Designing a nanobody against the mitomycin resistance protein McrB

The target was McrB from Streptomyces lavendulae: MTSSDGSDLTTLVNVGRSVARYFERIGITEIAQLRDRDPVELYERMSAAFGQRLDPCLLDTVMSAVDQAEGLPARPWWHYTPERKRLLAGEGHDRAGGTAGEGTA

The starting nanobody was: QVQLVETGGGLVQPGGSLRLSCTASGFYVYSFGMNWVRQAPGKGLEWLSGIEKYTSTTYYADSVKGRFTISRDNAKNTLYLQMNSLQPDDTAVYFCARSLYPGIIAEMKYWGQGTQVTVSS

A model of the two together, with the target as the first chain:
Amino acid sequence: MTSSDGSDLTTLVNVGRSVARYFERIGITEIAQLRDRDPVELYERMSAAFGQRLDPCLLDTVMSAVDQAEGLPARPWWHYTPERKRLLAGEGHDRAGGTAGEGTA
Amino acid sequence: QVQLVETGGGLVQPGGSLRLSCTASGFYVYSFGMNWVRQAPGKGLEWLSGIEKYTSTTYYADSVKGRFTISRDNAKNTLYLQMNSLQPDDTAVYFCARSLYPGIIAEMKYWGQGTQVTVSS
Repeated sequence: MTSSDGSDLTTLVNVGRSVARYFERIGITEIAQLRDRDPVELYERMSAAFGQRLDPCLLDTVMSAVDQAEGLPARPWWHYTPERKRLLAGEGHDRAGGTAGEGTA
Repeated sequence: QVQLVETGGGLVQPGGSLRLSCTASGFYVYSFGMNWVRQAPGKGLEWLSGIEKYTSTTYYADSVKGRFTISRDNAKNTLYLQMNSLQPDDTAVYFCARSLYPGIIAEMKYWGQGTQVTVSS
């Protein structure tokens, strides 16, 4: 039995202490706060809190974390990478900052 | 604040076509299951079509399969329902709704106000 059961973000797959600090910066400290949340919106709030666009792979981790909070299977963060790249190419984000080799804008 | 606004309803003759739009604010349509549901006069809710978050996999009720097409434009944050071969039985208020996965009305927590579609000769 662990003392951090059920509430601690770091019990989520792909969420270590550094990722948890991004969530904490925007006021998210418990798994229940991830339910019904938009991972793209959360990533944007994290980026705004730091005053810069954050590593695109963080969005993959946020997508995974939200799915886990909803009771969906834990997936490696790279499972979300193709969809994140498609989203960033179509959403008006800086494509050069997303990934090398994405399709043309 | 989550909002969904349906447009594009109206009066159409049998055999006609309409395209409904559902513009979202407060969230990205990409991130959730999105659904079209209708309610005919004096009837209950009928799920028609849905699209999965991320993967764009689509689903249709048998009653509309082959006539209706759901699609999503992430850049415009808008969900569409293309309705072809409309018949009087398609007369209803049409709603878009957000859920984790498409297909289960009880799991749809956010709804638009609806748009009236009337099919009459």

The site was mostly helical and rich in acids, with the target's Asp36, Asp38, Glu44, Asp67, Glu70 and Glu83 alongside its nonpolar Pro39, Val40, Met63 and Leu87. All three binder loops, CDR1 to CDR3, touched it. Nothing was measured in a laboratory: structures and outcomes alike were computed predictions. Below, residues belong to the binder unless assigned to the target, and numbering runs sequentially along each chain.

1. Phenylalanine in place of Tyr54 and arginine in place of Thr55, both in CDR2, lowered predicted affinity. Position 54 traded target Tyr80 for target Pro39 as the binder shifted. Where threonine had only grazed target Glu83, arginine formed a salt bridge, but it also lay near target Arg75, where repulsion may have offset that pairing.

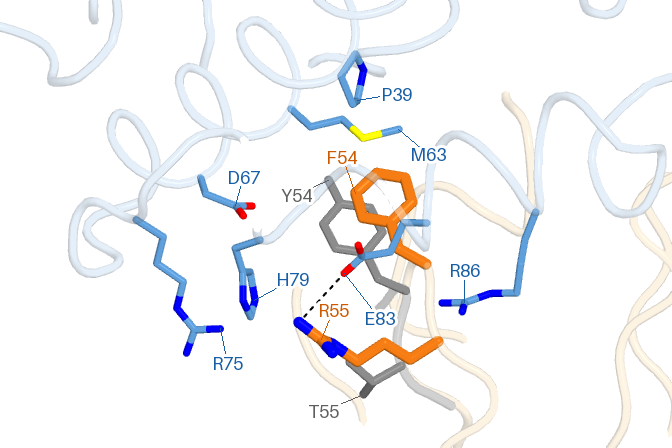
Phenylalanine in place of Tyr54 and arginine in place of Thr55 near target Pro39, Arg75 and Glu83, with old side chains gray, new ones orange and target residues blue. Only one of the repeated predictions is pictured each time, with dashes for its possible hydrogen bonds; only those that persist from model to model count as bonds in the text.

2. Lysine in place of Arg98 and asparagine in place of Leu100, in CDR3, gave a predicted loss. Arg98 had formed a salt bridge with target Asp36, and Leu100 had rested against target Glu70. The mutant could not be placed reliably, so its contacts offered no explanation.

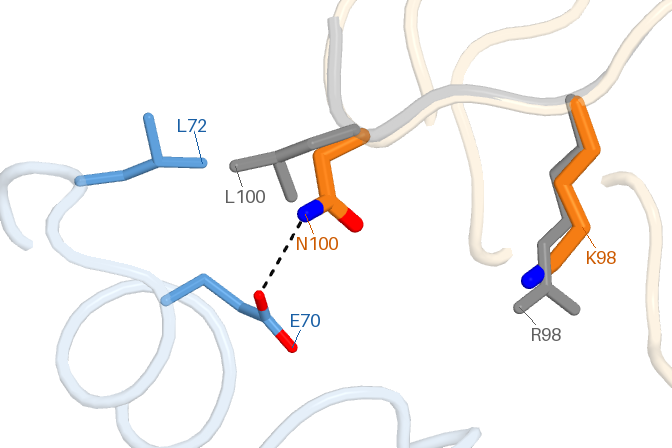
Lysine in place of Arg98 and asparagine in place of Leu100 near target Glu70 and Leu72, with the old binder overlaid on the new pose.

3. Phenylalanine in place of Tyr30, in CDR1, produced a large predicted gain and became the running best. Removing the hydroxyl cost a hydrogen bond to the backbone of target Glu83, but the ring still lay against the target's Met63, Glu83 and Leu87 and now reached its Val40. The binder shifted, bringing Thr55 against target Glu83 and framework Asn74 against target Leu87. This largely nonpolar patch probably suited a ring with no polar tip to bury.

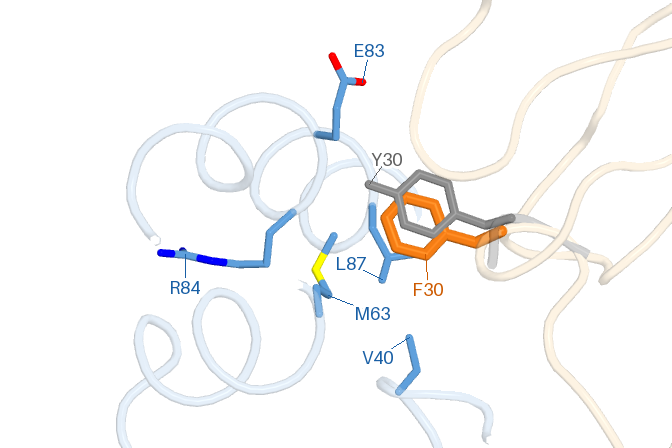
Phenylalanine in place of Tyr30 among target Val40, Met63, Glu83 and Leu87.

4. Alanine in place of Gly33 in CDR1 and glutamate in place of Thr57 in CDR2 left predicted affinity about the same, and neither was kept. Neither position had a steady contact with the target, before or after.

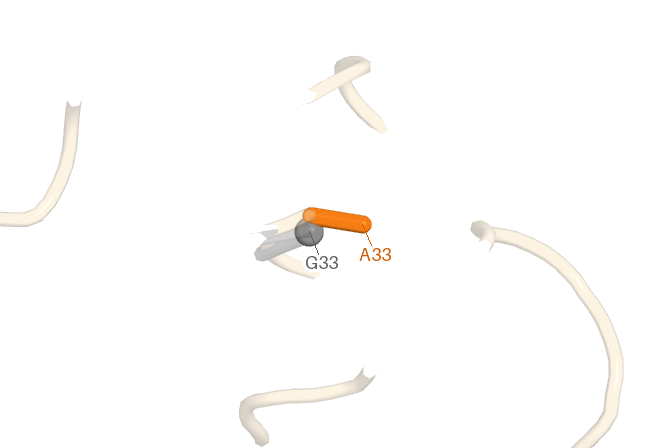
Alanine in place of Gly33, with no target residue near enough to draw.

5. With glycine in place of Thr55 and glutamate in place of Thr57, predicted affinity was much lower. Packing on target Glu83 faded at positions 54 and 55, and Tyr110 lost its hydrogen bond to target Asp36. Glu57 made no steady contact and had been tolerated in the previous mutant, so glycine was the likelier cause, perhaps by loosening CDR2.

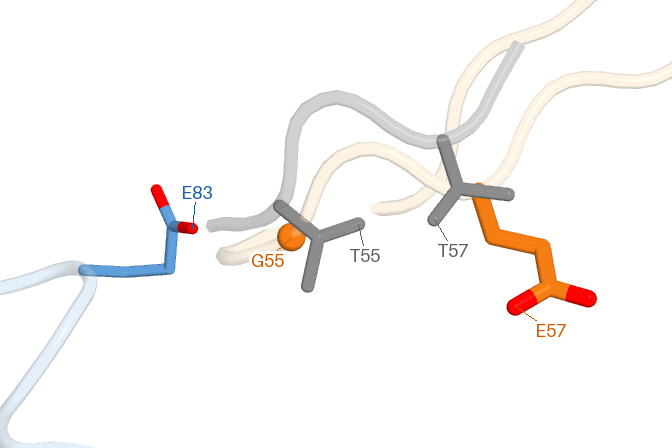
Glycine in place of Thr55 and glutamate in place of Thr57, with target Glu83.

6. Proline in place of Ile104, in CDR3, had a neutral predicted effect and was not kept. Neither side chain engaged the target. Thr55 came away from target Glu83 while Tyr28 and Asn74 gained contacts, suggesting that this particular packing was replaceable.

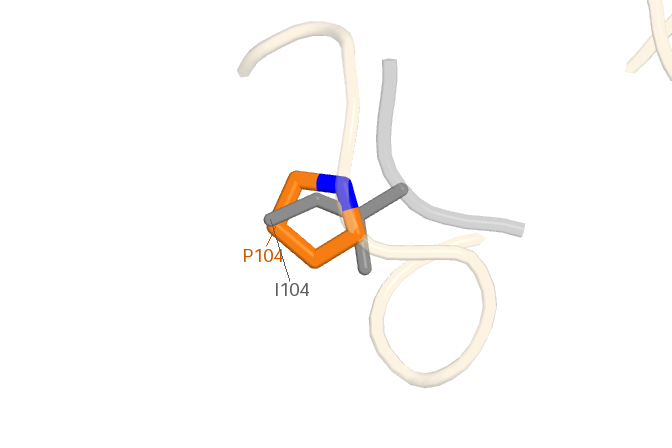
Proline in place of Ile104, with no target residue in range.

7. Leucine in place of Ile105 made little difference to predicted affinity, so the running best stood. This CDR3 position stayed off the interface, and a new contact between Tyr28 and target Glu41 brought no evident benefit.

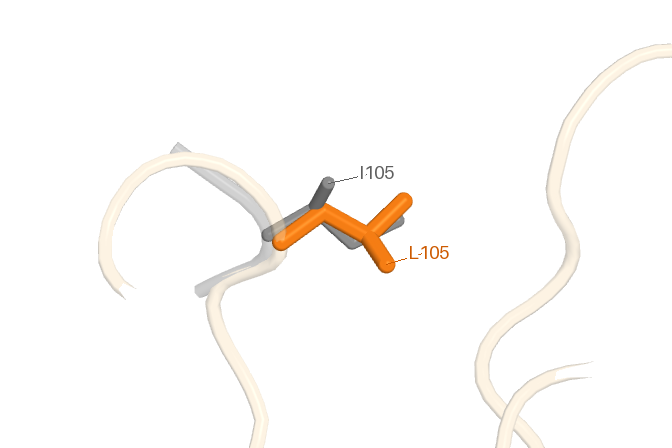
Leucine in place of Ile105, with no target residue close enough to show.

8. For aspartate in place of Ser56 in CDR2 and leucine in place of Tyr101 in CDR3, the predicted effect was positive, and both entered the running best. Position 56 had no steady contact either way. Tyr101 had leaned on target Leu72, which the smaller leucine only brushed, while Leu100 gained packing there. CDR3 may have settled more comfortably, but neither replacement was tested alone.

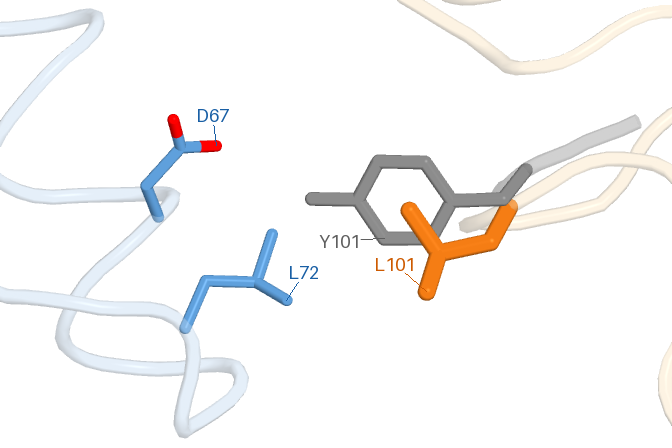
Leucine in place of Tyr101 beside target Asp67 and Leu72.

9. Arginine in place of Lys53 in CDR2, with tyrosine in place of Leu101, brought a large predicted loss. Arginine kept the salt bridge to target Asp67, and tyrosine regained its packing on target Leu72. In CDR1, however, Tyr28 lost packing on target Asp38 and its hold on target Glu44. The bulkier pair may have disturbed the fit elsewhere.

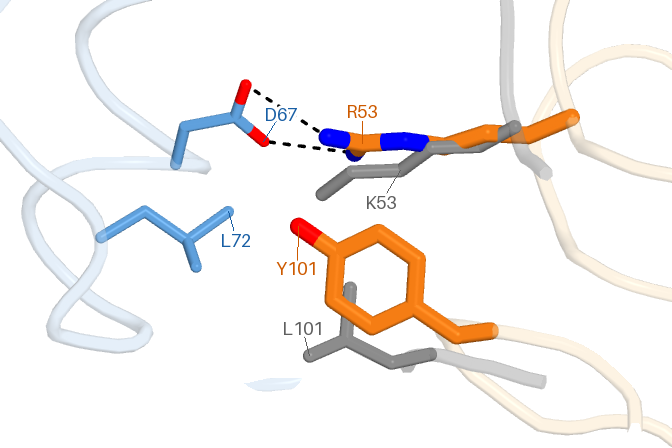
Arginine in place of Lys53 and tyrosine in place of Leu101, with target Asp67 and Leu72.

10. Tyrosine in place of Arg98 sharply lowered predicted affinity. The salt bridge to target Asp36 vanished, as did Tyr110's hydrogen bond to that residue, and the new ring found no steady partner. Lys109 paired with target Asp36 instead without rescuing the mutant, suggesting that the placement of the positive charge mattered.

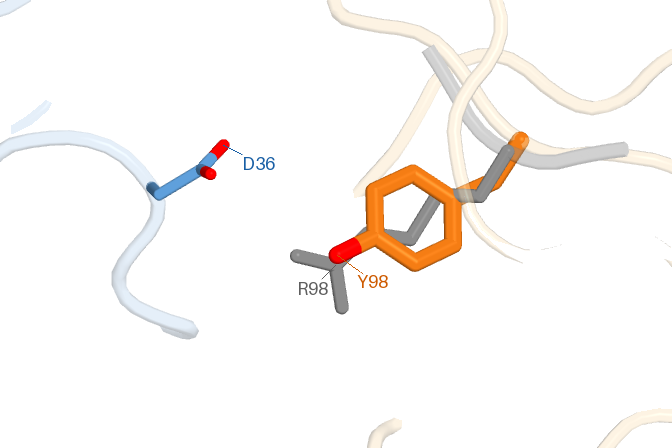
Tyrosine in place of Arg98, with target Asp36.

11. Asparagine in place of Ser31 in CDR1, together with tyrosine in place of Arg98, had a strongly negative predicted effect. Ser31 had hydrogen-bonded to target Asp38 and touched target Pro39, but no trustworthy arrangement emerged for the mutant. Tyr98 alone had already been costly, so asparagine's share remained unknown.

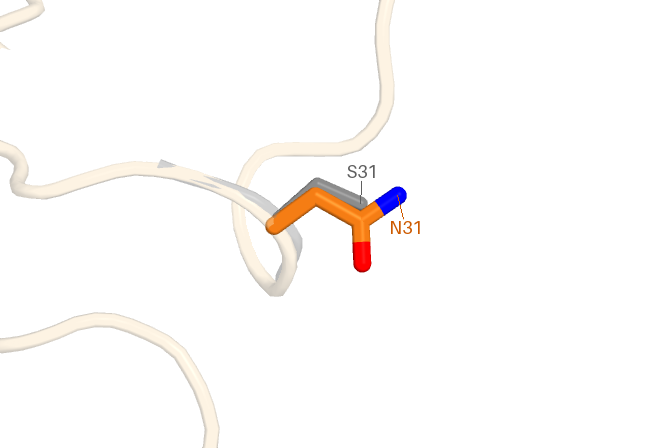
Asparagine in place of Ser31, with the old binder overlaid on the new pose and no target residue in range.

12. Isoleucine in place of Phe30 caused a large predicted loss. It retained target Glu83 and Leu87 but no longer reached target Val40 or Met63, and both Ser31 and Tyr54 left target Pro39. Being nonpolar was apparently insufficient without the ring's reach and shape.

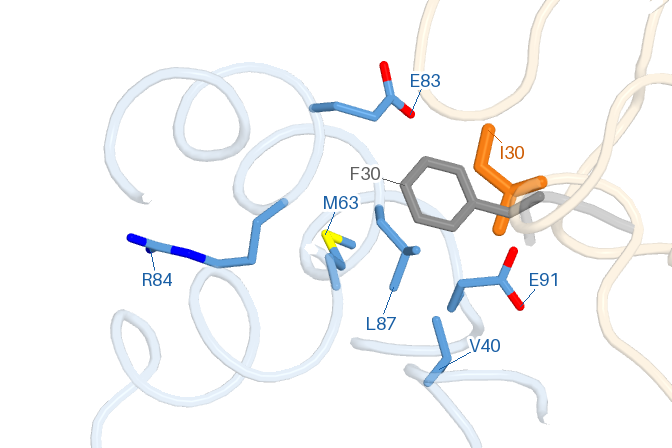
Isoleucine in place of Phe30 among target Val40, Met63, Glu83 and Leu87.

13. With isoleucine in place of Tyr54 and glutamate in place of Asp56, predicted affinity was lower. Isoleucine kept the target's Met63, Tyr80 and Glu83 but lost its Pro39, while Glu56 only skimmed target Arg86. The ring may have covered this surface better, although the two effects could not be separated.

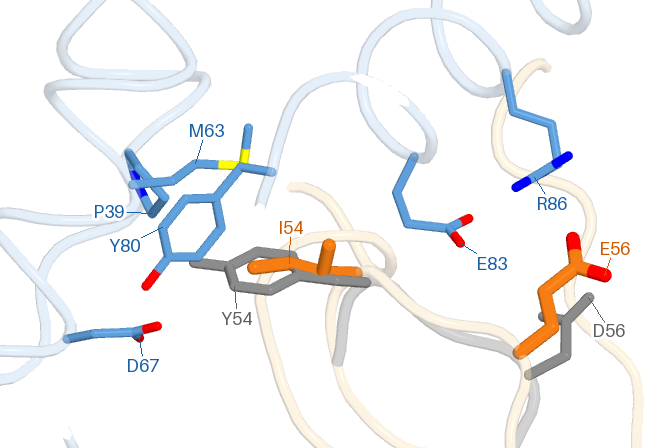
Isoleucine in place of Tyr54 and glutamate in place of Asp56 near target Pro39, Met63, Tyr80 and Arg86.

14. Tyrosine in place of Phe32 in CDR1 and lysine in place of Tyr110 in CDR3 made predicted affinity much lower. Tyr32 stayed against target Asp38 and added a hydrogen bond to the backbone of target Asp36, but Lys110 lost tyrosine's contacts with that residue. Tyr54 and Thr55 also came off target Glu83, so the losses probably outweighed the new bonds.

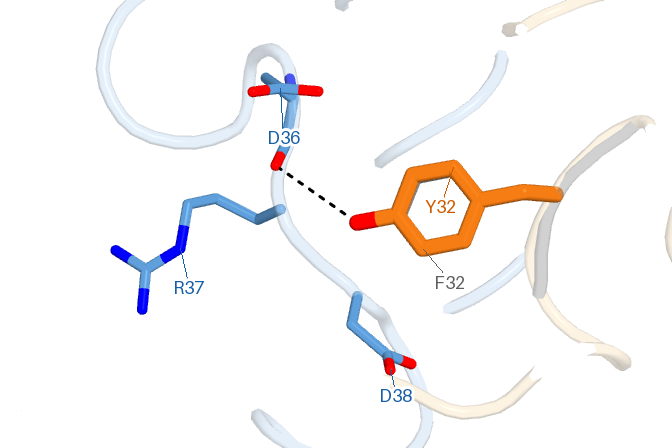
Tyrosine in place of Phe32 near target Asp36, Arg37 and Asp38, with the old binder overlaid on the new pose.

15. Serine in place of Asp56 and glycine in place of Glu107 in CDR3 gave a slight predicted gain and became the running best, restoring the original residue at 56. Neither position had steady contacts to explain this. Removing negative charge may have helped near an acidic site.

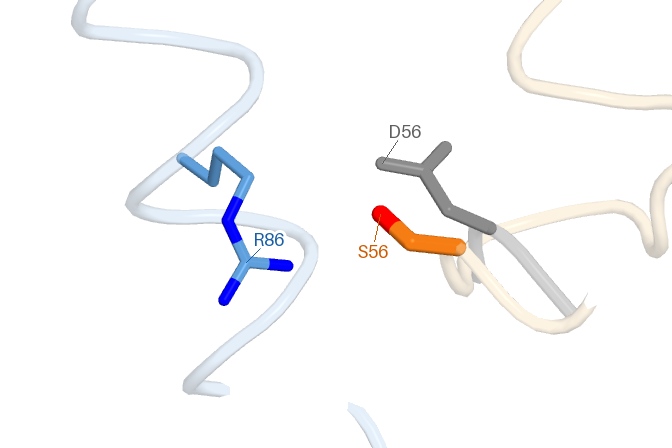
Serine in place of Asp56, with target Arg86.

16. For methionine in place of Phe30 and aspartate in place of Tyr110, the predicted effect was strongly negative. The binder shifted, and methionine touched target Arg86 but missed target Val40 and Met63. Asp110 lost the hydrogen bond to target Asp36 and may have been repelled by it. Either replacement could have been responsible.

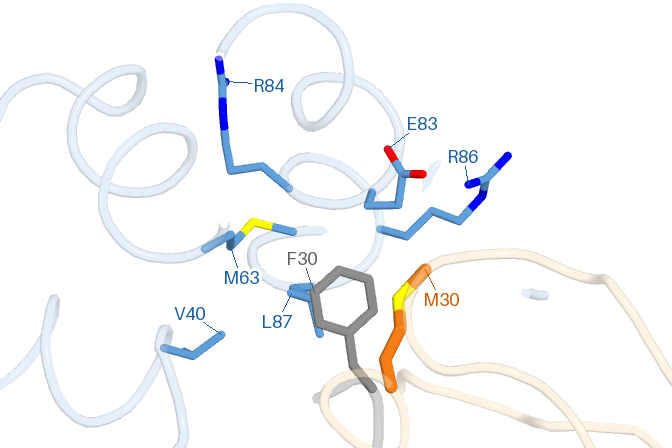
Methionine in place of Phe30 among target Val40, Met63, Glu83, Arg86 and Leu87.

17. Tyrosine in place of Ser31 led to a large predicted loss. Serine had fitted against target Asp38 and Pro39, hydrogen-bonding to the former. The mutant's placement was uncertain, so crowding by the large ring was only a plausible guess.

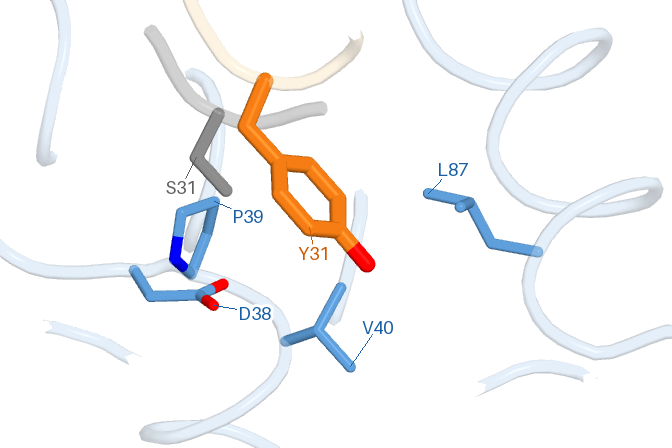
Tyrosine in place of Ser31 near target Asp38, Pro39, Val40 and Leu87.

18. Valine in place of Phe30 and lysine in place of Leu100 left predicted affinity far lower. Lysine added a salt bridge to target Glu70, where leucine had simply packed. Valine, however, kept only target Leu87 of the ring's partners, and the new ion pair apparently could not compensate.

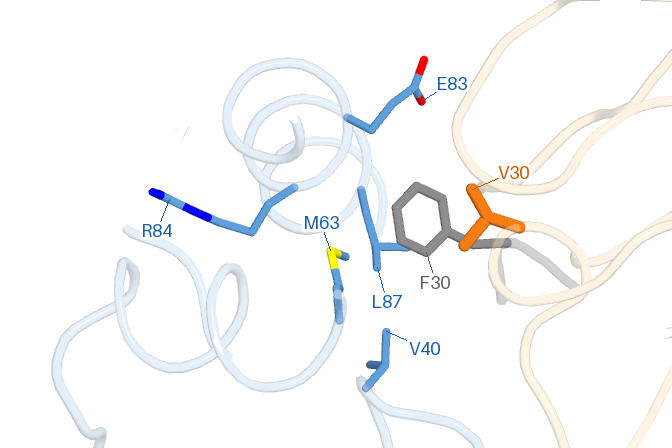
Valine in place of Phe30 among target Val40, Met63, Glu83 and Leu87.

19. Asparagine in place of Arg98 and arginine in place of Tyr110 left predicted affinity essentially unchanged and were not kept. Position 98 lost its salt bridge to target Asp36, but Arg110 formed one where tyrosine had offered a hydrogen bond. The new arginine probably took over the old one's role.

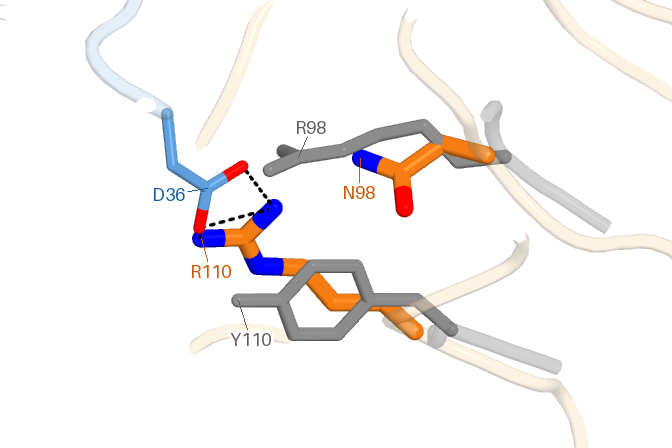
Asparagine in place of Arg98 and arginine in place of Tyr110, with target Asp36.

The best design overall came from mutant 15 and had much higher predicted affinity than the start, with a confidently modelled interface. It carried phenylalanine in place of Tyr30, leucine in place of Tyr101 and glycine in place of Glu107.

Its sequence was: QVQLVETGGGLVQPGGSLRLSCTASGFYVFSFGMNWVRQAPGKGLEWLSGIEKYTSTTYYADSVKGRFTISRDNAKNTLYLQMNSLQPDDTAVYFCARSLLPGIIAGMKYWGQGTQVTVSS

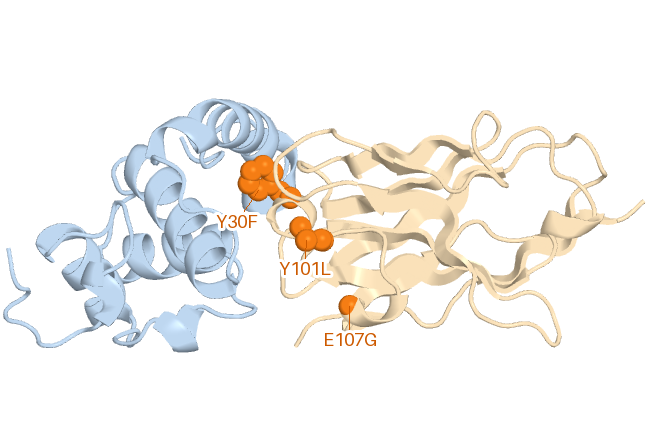
The whole final complex, with the target pale blue, the binder pale orange and side chains that differ from the start as orange spheres.

Above all, the predictions favored phenylalanine at position 30, spanning the target's Val40, Met63, Glu83 and Leu87. They also favored an arginine paired with target Asp36, either at 98 with Tyr110 alongside or, about equally, at 110 with Asn98. Small, polar Ser31 suited target Asp38, and Tyr54 covered target Pro39, Met63 and Tyr80. Tyr28, never varied, held target Asp38 and Glu44, while Lys53 paired with target Asp67. Support for Lys53, Tyr54, Thr55, Leu100, Leu101 and Gly107 was less certain because it came only from paired replacements. The predictions argued against a hydroxyl or a nonaromatic side chain at 30, a bulky ring at 31, probably glycine at 55, and leaving target Asp36 without an arginine. Extra salt bridges or hydrogen bonds brought no predicted gain when that central packing was lost.